Scientist: The target is a bacterial steroid Delta-isomerase: MPTSADMKAVMTRYAALVSAGDAEAVVALYADNATIEDPVGAPIQSGREAIVKFYQGACASGVKIKVLSGPYGSFGNSAAMTAEVLVDVPGQGPTRIELIEVMEFDAQGKISAMRAYWAQEDMKPA

The starting nanobody is: QVQLQESGGGLEQPGGSLRLSCATSGVTSLITALGWYRQAPGKQRELVATFSMYEGKNYADFVEGRFTISRDNAKNTVYLQMNGLRPEDTAVYYCHAEVLRRGSSSYENYWGQGTQVTVSS

Structure prediction before any mutation:
């Protein structure tokens, strides 16, 4: 099981790697059967192929992630942070979203689930 | 309720160009992808180009760099610039939106009426 510090370090590295556009390195942080729910309430993306597509798209679109607070660890296998995400939304254009990102980790310290909490009212022009 | 209106289709010569437009309106939900599909008579509808917040820009292999998807945020319009047209590009081109509605656990798909592109042989 990863330590609380290990989980925090993965989340910090995740934000940096996405912002650097290194999709391959981001995907390597994930377990093969992991899930992404972004935003929470959207259809769940599951498995390696979906995760690869997700981060290739994010990096190709120039998504940037700035950690606003945390990461925060736990006594369990989960950690969270608040972040500002810059993303290009098809119907709106360049957008800034302040959100909470929560990750669960497997016994090998890989991300097993990522959930991002944000809704339409959290989207602001960038 | 998202509404999609295509324009810009027509008749063109091989090697010619057309620019398709798709105006979006009635946006009360999150549009997660916008793009273009096409359907030739007797064929299945197939992806041409999309712009997705989850996957970025994606082009079908047959596009071979000839088409470009772009957007004008001020006009709420997505474009498909079609260059190097070939007779096999003849089809009805549909604008497509993928939408996430609050309270739904699945994406909803919206389609325009289609615009005919005909490339003479």
């Amino acid at each position: 099981m990863p330590t609380s510090a290990d989980m925090k370090a993965v989340m910090t590295r995740y934000a940096a790697l996405v912002s650097a556009g290194d999709a391959e390195a981001v995907v390597a942080l994930y377990a093969d059967n992991a899930t992404i729910e972004d935003p929470v309430g959207a259809p769940i993306q599951s498995g390696r192929e979906a995760i690869v597509k997700f981060y290739q798209g994010a990096c190709a679109s120039g998504v940037k992630i700035k950690v606003l607070s945390g990461p925060y660890g736990s006594f369990g296998n989960s950690a969270a942070m608040t972040a500002e995400v810059l993303v290009d939304v098809p119907g709106q254009g360049p957008t800034r979203i302040e959100l909470i990102e929560v990750m669960e980790f497997d016994a090998q310290g890989k991300i097993s689930a990522m959930r991002a909490y944000w809704a339409q009212e959290d989207m602001k022009p960038a | 309720q998202v509404q999609l209106q295509e324009s810009g289709g027509g008749l063109e010569q091989p090697g010619g160009s057309l620019r398709l437009s798709c105006a979006t309106s009635g946006v009360t939900s999150l549009i997660t992808a916008l793009g273009w599909y096409r359907q030739a008579p007797g064929k299945q509808r197939e992806l041409v180009a999309t712009f997705s917040m989850y996957e970025g820009k994606n082009y079908a292999d047959f596009v071979e760099g000839r088409f470009t998807i772009s957007r004008d945020n001020a006009k709420n319009t997505v474009y498909l610039q079609m260059n190097g047209l070939r007779p096999e590009d003849t089809a009805v081109y549909y604008c497509h939106a993928e939408v996430l509605r609050r309270g739904s656990s699945s994406y909803e798909n919206y389609w325009g009426q289609g615009t005919q592109v005909t490339v003479s042989s």

How does it sit?

Colleague: Every structure and binding effect we discuss is computed, not measured. Numbering runs sequentially along each chain. The nanobody's CDR1 and CDR2 loops gather around target P90, with L30 and M53 reaching target W118. Framework R71 forms a salt bridge with target D88, while CDR3 lies against target P39, A42 and P43.

Scientist: What does I31L+E55A do to the nanobody? I31 rests on target G91, and E55 on target K53.

Colleague: It ranks better and becomes the parent, the design we build on. L31 meets target P90, and A55 grazes target G57. Binder T28 gains a backbone hydrogen bond to target Q120 and N73 reaches target Q92, although L34 loosens from target P90. Leucine may fit this loop better, but either substitution could be responsible.

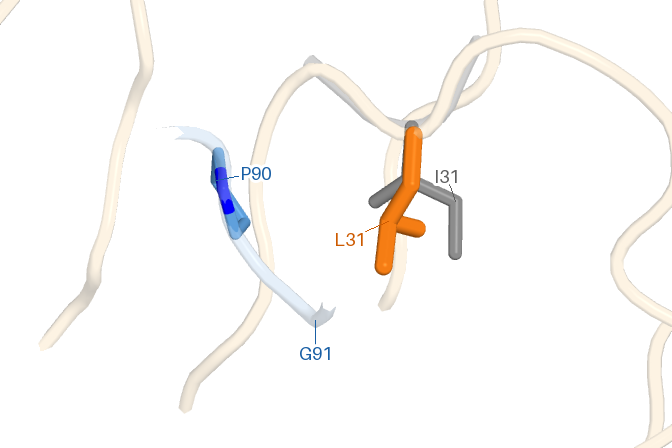
I31L near target P90 and G91, with the old side chain gray, the new one orange and target residues blue. Each close-up shows one of several predicted models, with close polar atoms joined by dashes; some don't hold up in repeat predictions, and the text doesn't count them.

Scientist: And T32G+L100Y? T32 brushes target P90, while L100 sits against target P39 and A42.

Colleague: That is predicted to be strongly deleterious. No reliable pose emerges, so I can only suggest that tyrosine crowds the site or glycine loosens CDR1.

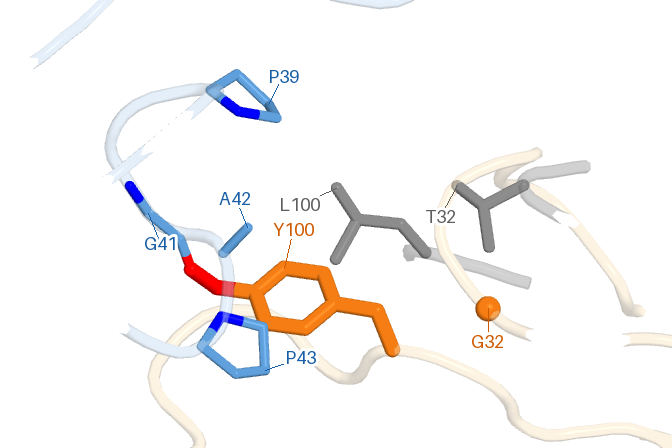
L100Y and T32G, shown with target P39, G41, A42 and P43.

Scientist: What about L34R+M53L+Y54G+R102E? L34 skims target P90 and G91, and M53 contacts target V89, P90 and W118. Y54 touches target F54 and hydrogen-bonds to the target's D38 backbone. R102 has no steady partner.

Colleague: The modelled interaction gets stronger, and all four carry forward. G54's backbone hydrogen-bonds to target A58 and S61, and L30's to target Q120. L53 retains target V89 and W118, R34 grazes target G91, and E102 sits near the like-charged target E121. Losing the tyrosine ring may let CDR2's backbone approach the target helix, though that effect isn't isolated.

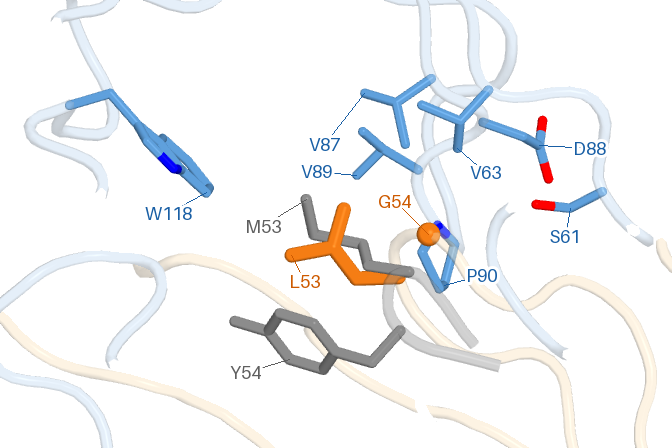
Y54G and M53L among target S61, V89, P90 and W118.

Scientist: Take L30V+L31I+T32A+G54V. L30 contacts target W118, M123 and Q120, L31 and T32 border target P90, and G54 bonds to target A58 and S61.

Colleague: It ranks far worse, with no trustworthy placement. Side chains that branch next to the backbone might fit poorly at 30, 31 or 54.

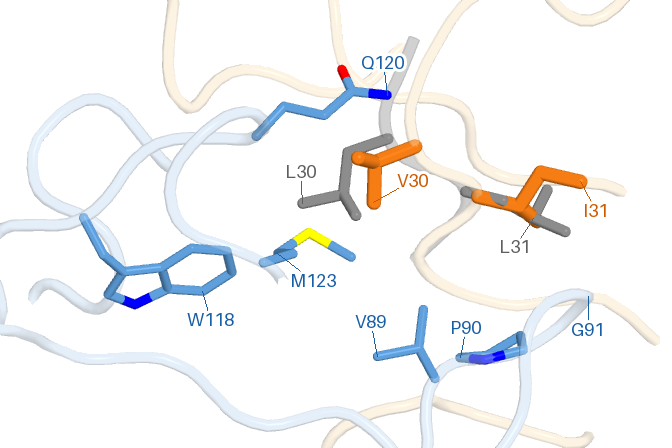
L30V and L31I laid onto the parent's pose, near target P90, W118 and M123.

Scientist: How does F51W+L53W fare? F51 lies on target P90, and L53 on target V89 and W118.

Colleague: It is predicted to destabilize the complex greatly. W53 contacts target D38, V87, V89, I97 and W118, and A55 reaches target K53. However, W51 only skims target D88 and P90, and binder L31, N73 and L100 lose their packing against target P90, G91 and P39, respectively. The larger rings probably displace the rest of the interface.

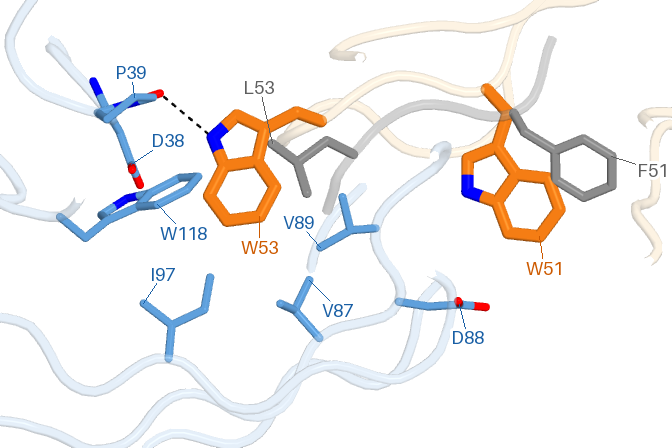
L53W and F51W with target D38, V87, V89, I97 and W118.

Scientist: Consider L31V+L53I, replacing the leucines against target P90, V89 and W118.

Colleague: The modelled interaction gets weaker. V31 only brushes target V89 and P90, while I53 trades target W118 for P90. Shape seems to matter as well as hydrophobicity.

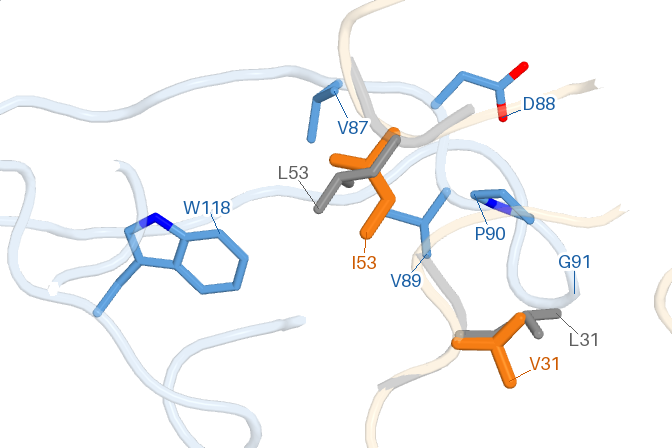
L53I and L31V beside target V89, P90 and W118.

Scientist: What of S29G+L100T+S104D+S106R? The serines lightly touch target Q120, G41 and P43, respectively, and L100 covers target P39 and A42.

Colleague: This round ranks far worse and leaves the pose uncertain. Threonine may supply too little nonpolar surface, but four simultaneous substitutions obscure the cause.

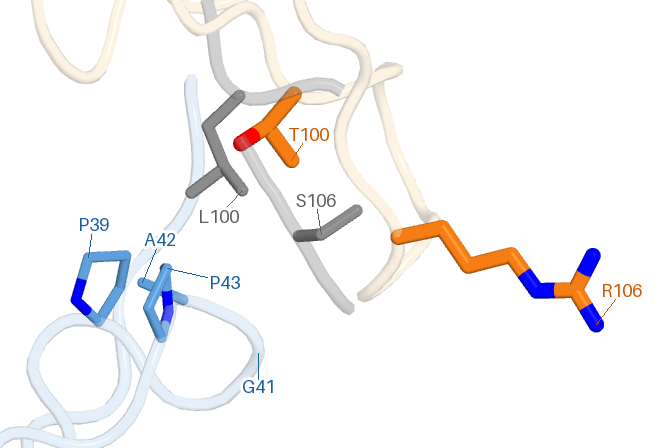
L100T and S106R by target P39, G41, A42 and P43.

Scientist: And S52M+L100W? That changes the same leucine, plus a serine grazing target D88 and P90.

Colleague: It is predicted to be highly deleterious, without a dependable pose. Tyrosine, threonine and tryptophan at 100 all accompany large losses, suggesting that leucine suits this patch, though none appears alone.

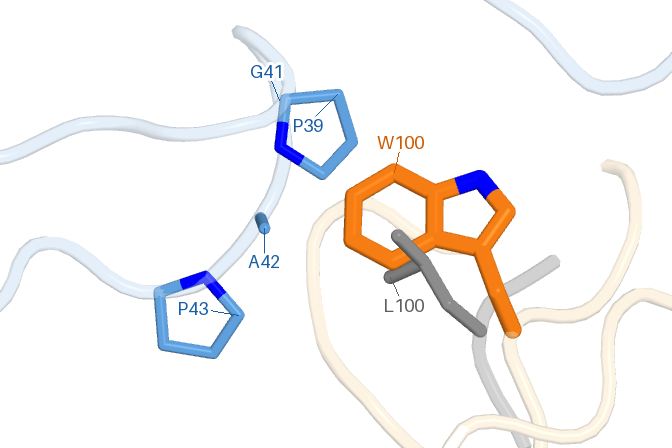
L100W laid onto the parent's pose, beside target P39, A42 and P43.

Scientist: What happens with G56R+Y107N? G56 skims target G57 and S61, and Y107 leans on target P43.

Colleague: The modelled interaction gets much weaker, and no clear arrangement emerges. Aromatic rings stack well on proline, so losing one could be costly. Arginine might also crowd the target helix.

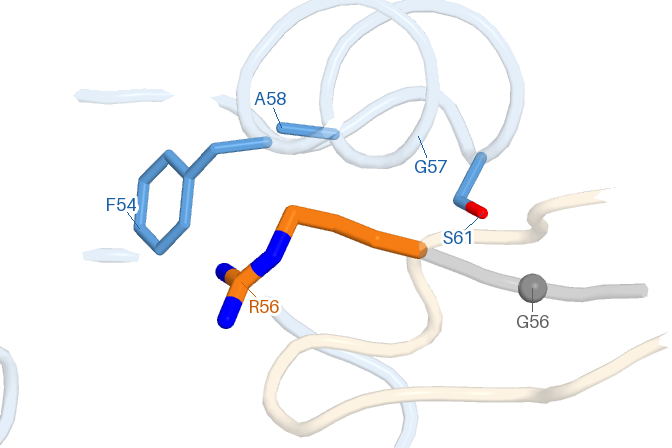
G56R near target F54, G57, A58 and S61.

Scientist: How about S52K+S105N? S52 lightly contacts target D88 and P90, and S105 target G41 and P43.

Colleague: The pair is predicted to be beneficial and joins the parent. K52 keeps the same light contacts, N105 additionally brushes target A42, and binder G54 gains a backbone-to-backbone hydrogen bond with target D88. Lysine might complement that aspartate's charge, but no salt bridge appears between them.

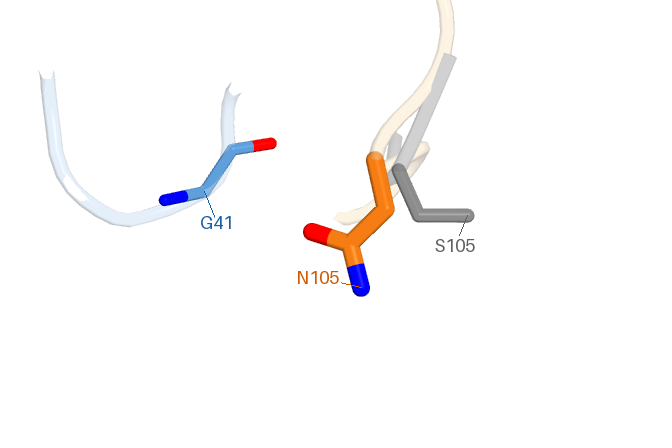
S105N beside target G41.

Scientist: Then L31I+N105D? L31 rests on target P90, and N105 skirts target G41 through P43.

Colleague: It ranks worse. I31 merely grazes target V89 and P90, and D105 loses touch with target A42, although binder R71 gains a hydrogen bond to the target's V89 backbone. Looser proline packing is one plausible cause.

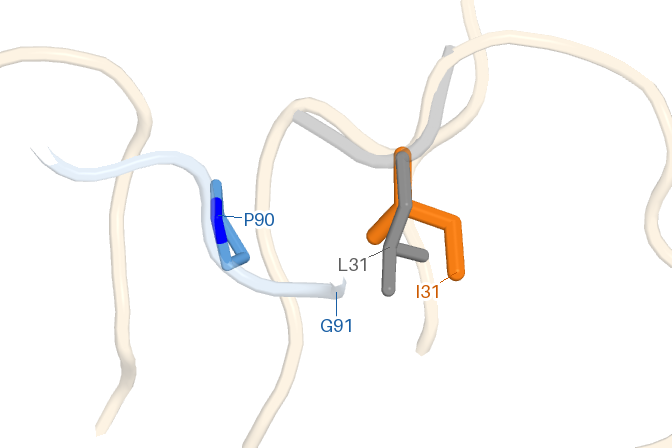
L31I next to target P90 and G91.

Scientist: What does F51W+L53A do? Both original residues contact target P90, and L53 also meets target V89 and W118.

Colleague: It is predicted to destabilize the complex severely, leaving no credible pose. Alanine would remove much of the hydrophobic contact. W51 also features in both large losses involving this pair of positions, so it may itself fit poorly.

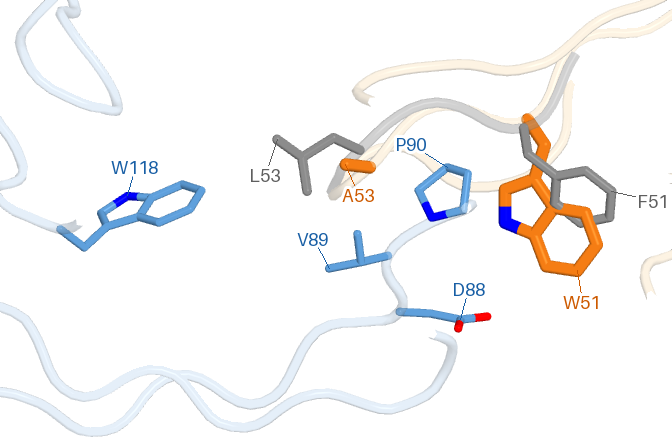
L53A and F51W with target D88, V89, P90 and W118.

Scientist: And L30H+R34I? L30 nestles against target W118 and M123 and bonds to target Q120, while R34 brushes target P90 and G91.

Colleague: That ranks far worse, with its placement unresolved. Polar histidine may suit the tryptophan and methionine patch poorly, though I34 could contribute.

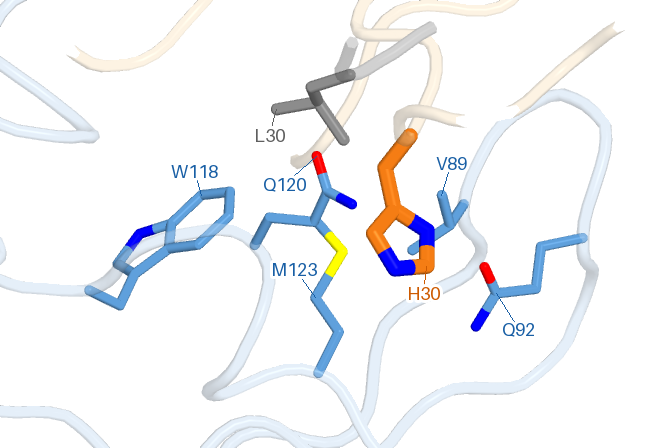
L30H near target W118, Q120 and M123.

Scientist: What about L31I+A55G? L31 sits on target P90, and A55 now presses against target G57.

Colleague: It is predicted to be deleterious. Both contacts fade to glancing ones. Isoleucine again engages the proline poorly, as valine does, supporting a preference for leucine at 31.

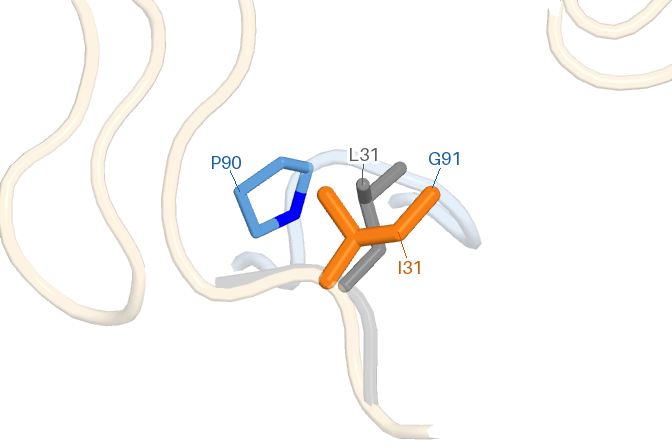
L31I alongside target P90 and G91.

Scientist: And S29G+A55G? S29 grazes target Q120, and A55 has that contact with target G57.

Colleague: The modelled interaction gets weaker. G29 gains a backbone hydrogen bond to target Q120 as binder T28 loses its own, and G55 only skims target G57 and S61. Both rounds containing A55G rank worse, so alanine's methyl group probably helps.

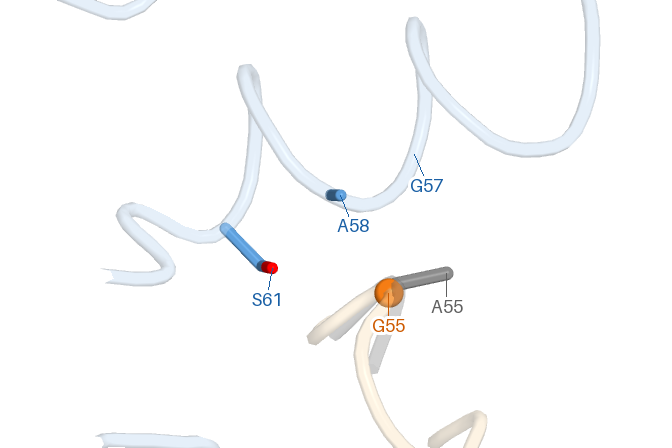
A55G beside target G57, A58 and S61.

Scientist: Which design is best overall?

Colleague: The one carrying I31L+L34R+S52K+M53L+Y54G+E55A+R102E+S105N, which ranks far better than the start and has a confidently predicted interface. Its sequence is: QVQLQESGGGLEQPGGSLRLSCATSGVTSLLTARGWYRQAPGKQRELVATFKLGAGKNYADFVEGRFTISRDNAKNTVYLQMNGLRPEDTAVYYCHAEVLREGSNSYENYWGQGTQVTVSS

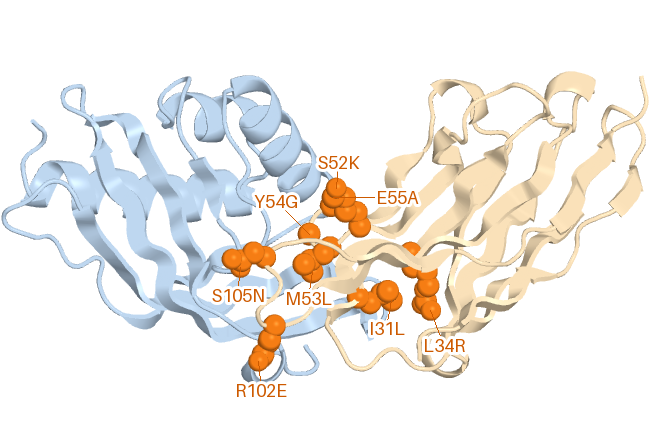
The final complex, with the target pale blue, the binder pale orange and side chains that differ from the start as orange spheres.

Scientist: So what does this target want from a binder?

Colleague: The predictions favor closely fitted hydrophobic side chains: L30 against target W118 and M123, L31 and F51 against target P90, and L53 across target V89, P90 and W118. In CDR3, they favor L100 on target P39 and A42, and aromatic Y107 on target P43.

Beside the target helix, they favor small residues, with G54 offering its backbone and A55 its methyl group. Polar anchors complete the modelled interface: the T28 and L30 backbones bond to target Q120, and R71 pairs with target D88.

Because substitutions always come in groups, these individual preferences remain inferences. Still, the predictions argue against isoleucine or valine at 31, tryptophan at 51, glycine at 55, and replacing the leucines at 30, 53 or 100. Extra contacts at one position may not repay those lost elsewhere.